# Designing a minibinder for S-adenosylmethionine decarboxylase proenzyme

An aspartate sits among the histidines and hydrophobic side chains of a β-sheet in our target, the S-adenosylmethionine decarboxylase proenzyme from unclassified Armatimonadota. A helical minibinder of 93 residues lies across this sheet.

Target sequence: MGSHLLVELYGCDGRSLEQEAFVRDAMVEAAKRSNASVVTDSFHEFKPYGVSGAVIIQESHFTIHTWPEHGYAAIDLFYCSSTVAVDEAVRTLQQRFGAARTSYLLVRRGLQGEVER

Starting binder: SAARRAALAIIRDPRWHKAAERVDLSSVERVRELGDALVDFVDDPNDNIRGRAFVTLIILVKKGEKASPEVQRVLDELHRRAFEVKMAWRRRQ

Here is the predicted structure of the unmutated complex.
């Protein structure tokens, strides 16, 4: 049973979003501040611009994709445990990337059951 | 299909990120077939399958830095396709 939070960061510092190491460090910090146990990570710069990557945590993962030229990042926070403080992860990423605006949507899975309750 | 079964074998492995790191990248054709199957899973209704499929492609792209130029090009294409599928899925939510 898990949760999936879709996060959009707008108005970010483009310089931060294009640097793979900065993005990786921000994502790992966000995972740690959310009380997640980090297992490993994998990040990649792609053409023409941007970083795509994941932090693998105990039983789940966080992902990010950046568009430095638009100051935009698309983030997925997958988590299974109620001990994951997802709001702390979002706050950390807002701060690290200097987001001017953030929007999010919680996508429910597992026990989301119009069929079974 | 054999490629679809291979993709699921990685995704459902208890140590799926280790399984992804062990994928053989020596055959362009096999990389393309596996990658096409992974792309199909990027909008799967199951959160674990969906997320692991995409992250597996990220891992393969990173591993592919040591592969042939042709494998690198195929992995880059697969990553871009998977990204488009993921963004379309997000827009539907």

Every structure and binding effect described here is predicted by computation, and none is measured. Each mutant is made from the running best and replaces it only by ranking higher.

## S68P

What happens when a binder loop serine becomes proline?

Result: S68P ranks higher and is carried forward. Neither residue makes steady contact with the target, though binder K62 gains a hydrogen bond to the backbone of target F43. Proline may help indirectly by stiffening the loop.

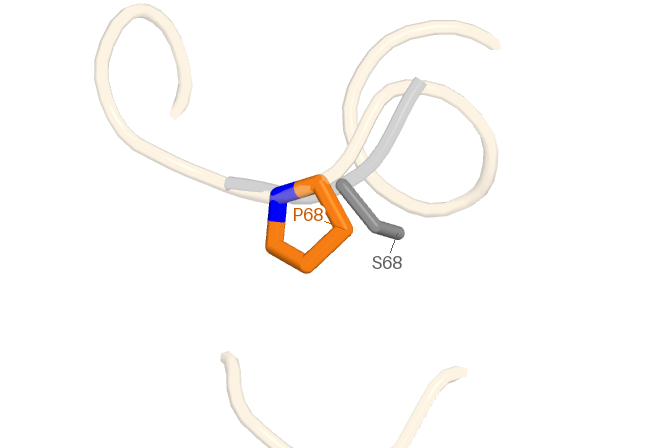
S68P, with the old side chain gray and the new one orange; target residues, blue in close-ups, are too distant to appear. Here and below, any dashes link polar atoms that lie close in one sampled model; the discussion ignores those that don't recur across predictions.

## F83V

Can valine stand in for phenylalanine on binder helix 5?

Result: The mutant outperforms the running best in silico, so F83V stays. Valine keeps the packing against target H65 and W67 but gives up F46. Binder V61 picks up F46 and binder E65 hydrogen-bonds to target H44, while a few other contacts lapse. The smaller side chain may let neighbouring helix 4 settle differently.

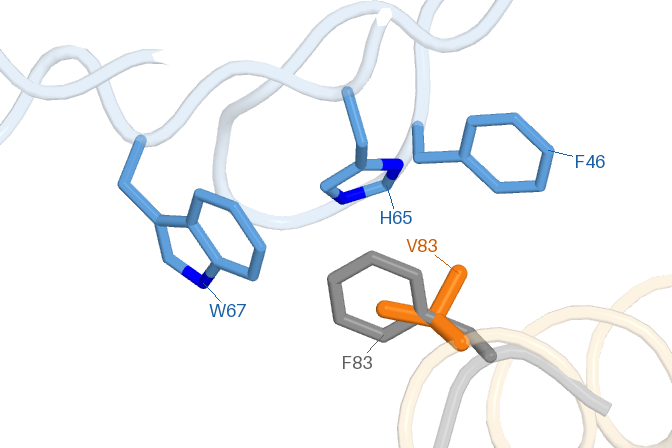
F83V beside target F46, H65 and W67.

## R50Q and R90Y

What if two binder arginines, on helices 4 and 5, become glutamine and tyrosine?

Result: This pair ranks far lower. Q50 loses the hydrogen bond to target H4. Y90 still packs and forms hydrogen bonds, but forfeits salt bridges to target E8 and D76 and a hydrogen bond to the V7 backbone. Lost charge pairing is a plausible cause, though this mutant cannot separate the two mutations.

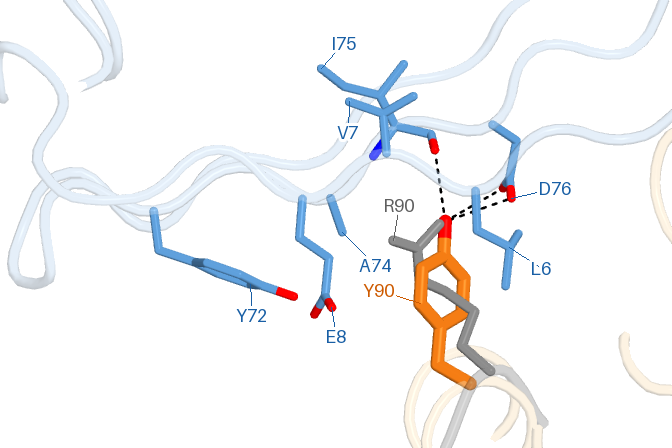
R90Y among target L6, E8, A74, I75 and D76.

## R90V

How does valine at binder position 90 fare on its own?

Result: R90V underperforms in silico. Arginine lies against target L6 and A74, hydrogen-bonds to the V7 and I75 backbones, and pairs with E8 and D76. Valine only grazes L6 and E8, suggesting that this site needs both reach and positive charge.

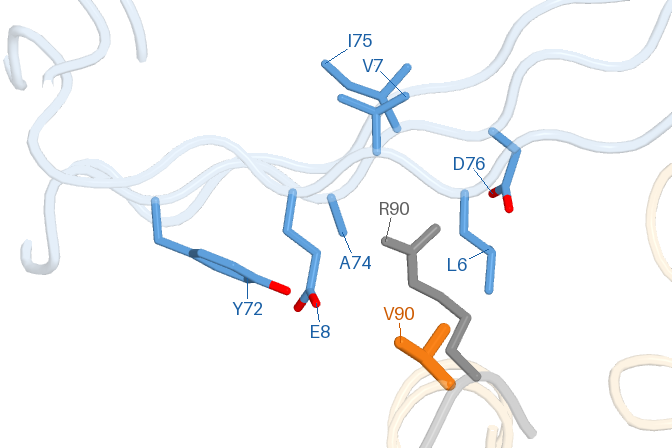
R90V with target L6, V7, E8, I75 and D76.

## F54Y and V55A

Suppose one residue on binder helix 4 gains a hydroxyl while its neighbour shrinks: what follows?

Result: The double mutant ranks higher and becomes the running best. Where phenylalanine made little contact, Y54 hydrogen-bonds to target S52 and packs against T63. A55 surrenders valine's packing against target A54, I56 and H61, yet binder W16 and the G51 backbone now engage H61. The helix may sit more snugly, but neither mutation can be credited alone.

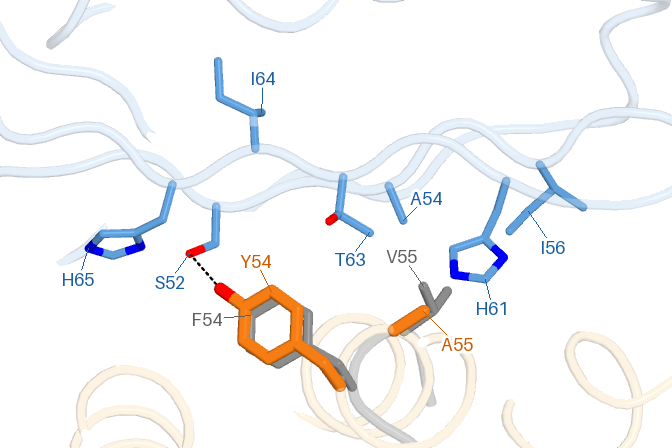
F54Y and V55A facing target S52, A54, I56, H61 and T63.

## A55M

What does a long, flexible side chain do at binder position 55?

Result: A55M ranks lower. Methionine adds packing against target A54, H61 and T63, but binder W16 and G51 lose their contacts with H61, and binder R50 loses its hydrogen bond to target H4. Bulk here probably props the helix away from the sheet.

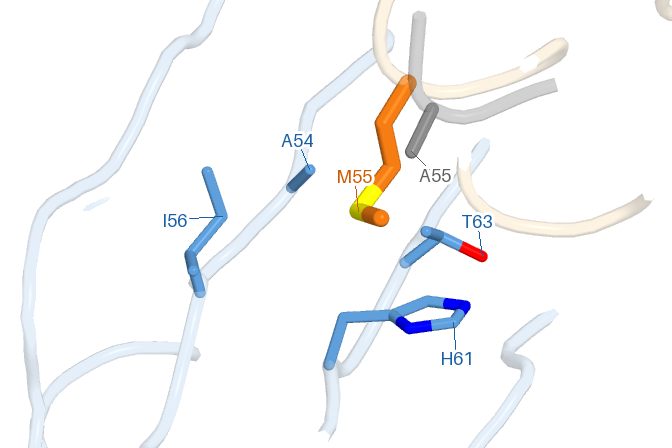
A55M against target A54, I56, H61 and T63.

## G51L

And if a glycine in binder helix 4 becomes leucine?

Result: The ranking hardly moves. Leucine keeps the backbone hydrogen bond to target H61 and adds packing with H4, D76 and F78, while binder Y54 loses its bond to target S52. Gains and losses may cancel.

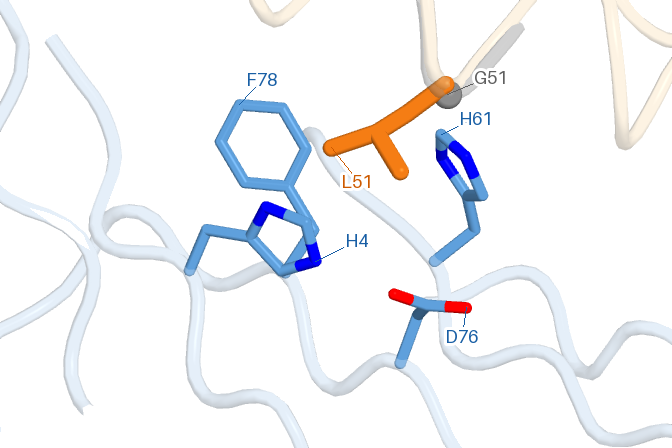
G51L near target H4, H61, D76 and F78.

## R50M

Does it matter if binder R50 becomes an uncharged methionine?

Result: R50M ranks about level with the running best. The hydrogen bond to target H4 goes, but so does a positive charge close to target R109, perhaps an even trade. This tolerance points to position 90 as the likelier problem in R50Q with R90Y.

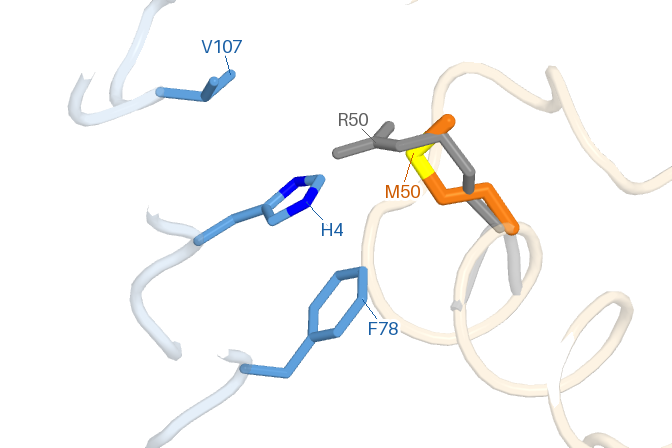
R50M alongside target H4, F78 and V107.

## A55H and I58T

How does the sheet receive two more polar residues on binder helix 4?

Result: The mutant underperforms by a wide margin in silico. Its placement on the target is too uncertain for contacts to be read. Histidine may crowd position 55, and threonine may weaken isoleucine's packing against target S52, G53, S42 and T63, but both ideas are conjecture.

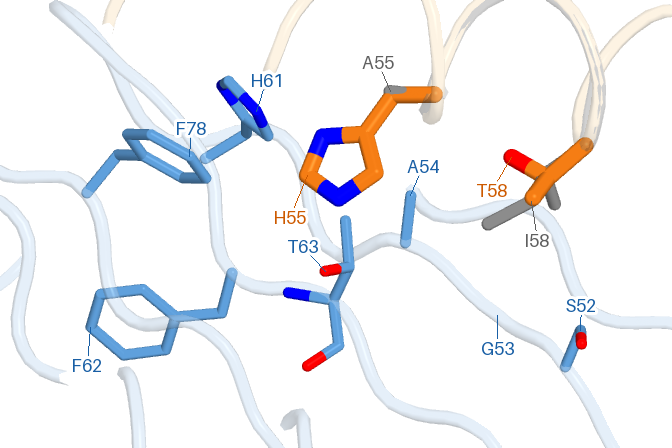
A55H and I58T, laid onto the earlier design's pose, near target S52, G53, A54, H61 and T63.

## H79T

What comes of shortening a binder helix 5 histidine to threonine?

Result: H79T leaves the ranking essentially unchanged. Threonine retains contact with target F46 but drops the hydrogen bond to S52. The binder's own D76 and R80 gain packing with F46, which may compensate.

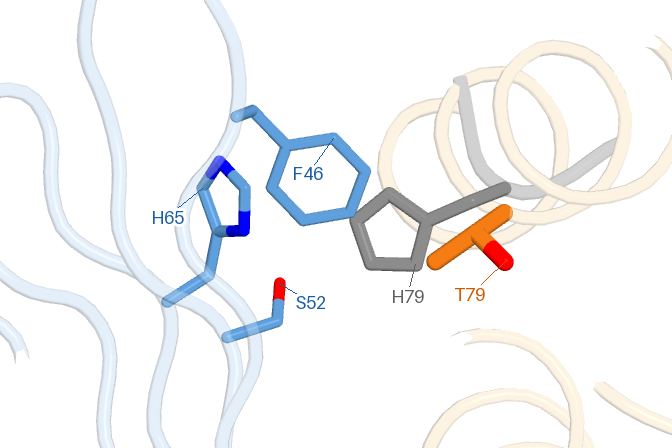
H79T beside target F46, S52 and H65.

## K62W

What if tryptophan replaces a lysine on binder helix 4?

Result: The two designs rank about equally. Lysine's salt bridge to target E20 and hydrogen bond to the F43 backbone give way to packing against S42. Those polar contacts appear replaceable, although several nearby contacts shift too.

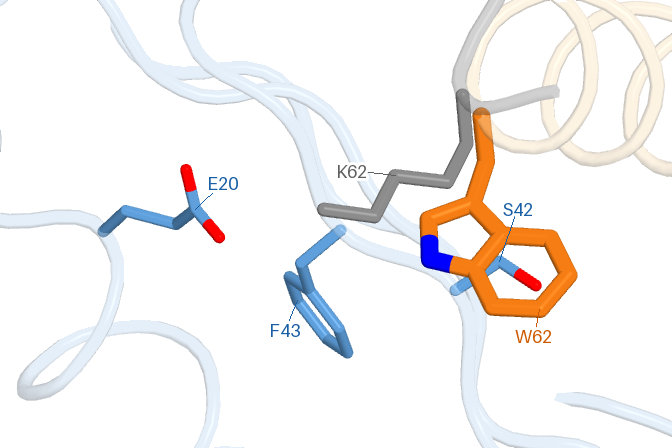
K62W with target E20, S42 and F43.

## R50Y and R90F

Can aromatic rings take over at binder positions 50 and 90?

Result: Together they rank far lower. Y50 packs against target H4, D76 and F78 and hydrogen-bonds to D76. F90 keeps packing but loses all of arginine's salt bridges and hydrogen bonds. A nonpolar ring against target E8 and D76 is probably costly, though Y50 may contribute.

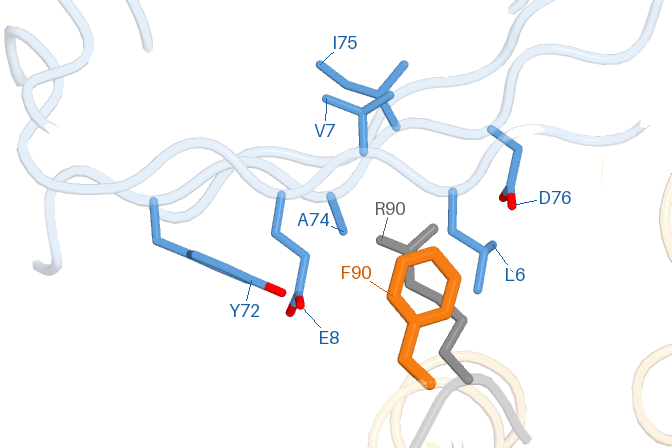
R90F among target L6, E8, A74 and D76.

## V61A

What is the effect of trimming binder V61 to alanine?

Result: V61A ranks much like the running best. Alanine still reaches target H44 and F46, so a small side chain seems sufficient here.

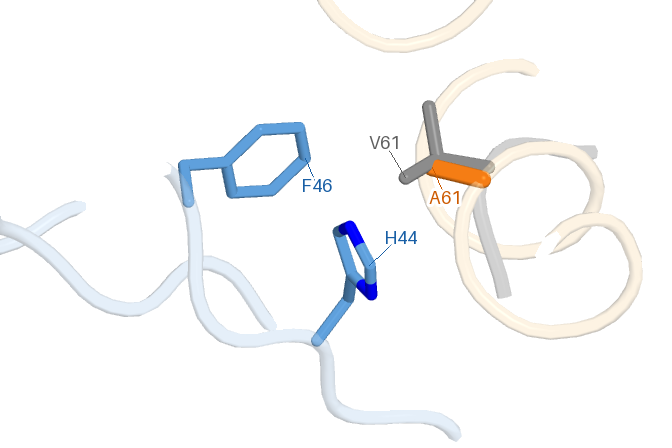
V61A next to target H44 and F46.

## H17M

How does methionine compare with histidine on binder helix 2?

Result: In silico, H17M underperforms. Methionine keeps the packing against target I56 and adds T40, so the contacts do not explain the drop.

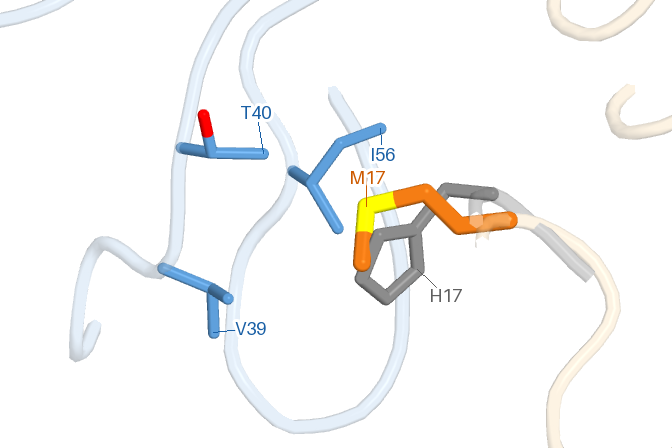
H17M near target V39, T40 and I56.

## I59Y and V61L

What happens when two side chains on binder helix 4 grow?

Result: The combination ranks lower. Y59 packs against target S42 and I56, where isoleucine only brushed S42, and L61 keeps valine's partners. However, binder W16 loses target H61 and binder I58 loses target T63. Added bulk from either mutation may displace these contacts.

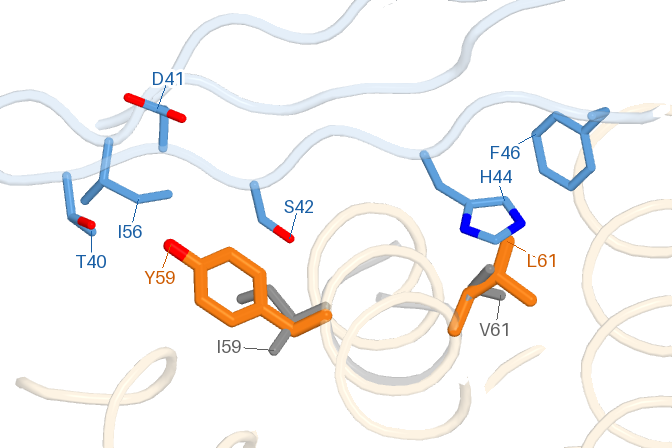
I59Y and V61L with target S42, H44, F46 and I56.

## V61T

Does a hydroxyl make a difference at binder position 61?

Result: V61T ranks about the same. Threonine resembles valine in shape and likewise rests against target H44 and F46, suggesting that some polarity is tolerated.

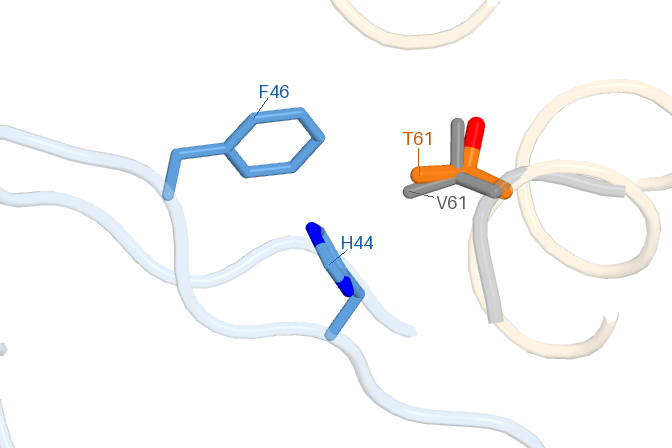
V61T beside target H44 and F46.

## V83I

What does one more carbon do at binder position 83?

Result: The ranking holds roughly steady. Isoleucine meets the same target residues as valine, H65 and W67, and apparently adds little.

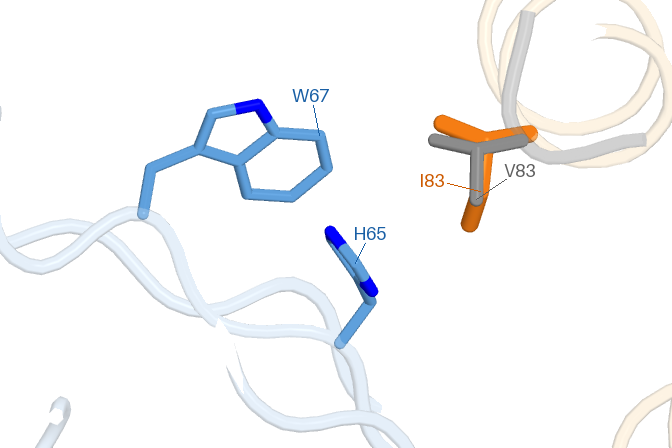
V83I against target H65 and W67.

## What this target wants from a binder

The best design carries S68P, F83V, F54Y and V55A. It ranks far higher than the start, and its interface is predicted with confidence.

Final binder: SAARRAALAIIRDPRWHKAAERVDLSSVERVRELGDALVDFVDDPNDNIRGRAYATLIILVKKGEKAPPEVQRVLDELHRRAVEVKMAWRRRQ

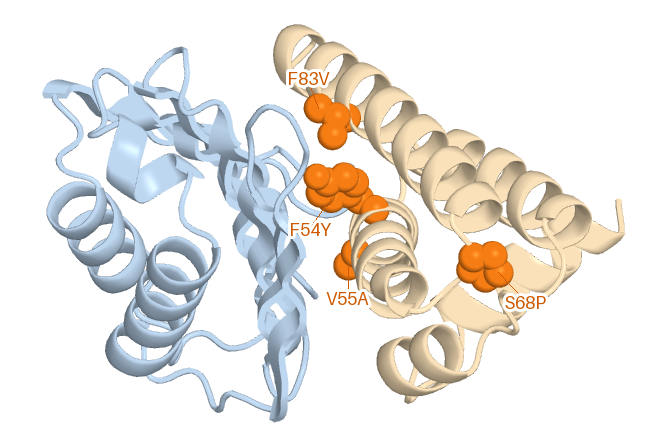
The final complex, with the target pale blue, the binder pale orange and the side chains changed from the start as orange spheres.

The predictions most clearly favor arginine at binder position 90, where it pairs with target E8 and D76 and hydrogen-bonds to the backbone. Binder K86, M87 and W89 add a salt bridge and packing nearby, though no mutant tests them.

Across the sheet, the predictions favor binder Y54 together with a small A55, with W16 against target H61, I58 against target T63, and histidine kept at 17. Y54's hydrogen bond seems dispensable, since G51L, K62W and V61A all lose it without ranking lower. Valine or isoleucine suits position 83, and proline suits loop position 68. Positions 50, 51, 61, 62 and 79 accept the single mutations tried, without clear gain.

The predictions argue against uncharged residues at 90, bulk at 55, and enlarging 59 and 61 together. More contact at one side chain need not improve predicted binding, so judge each mutation by what happens across the whole interface.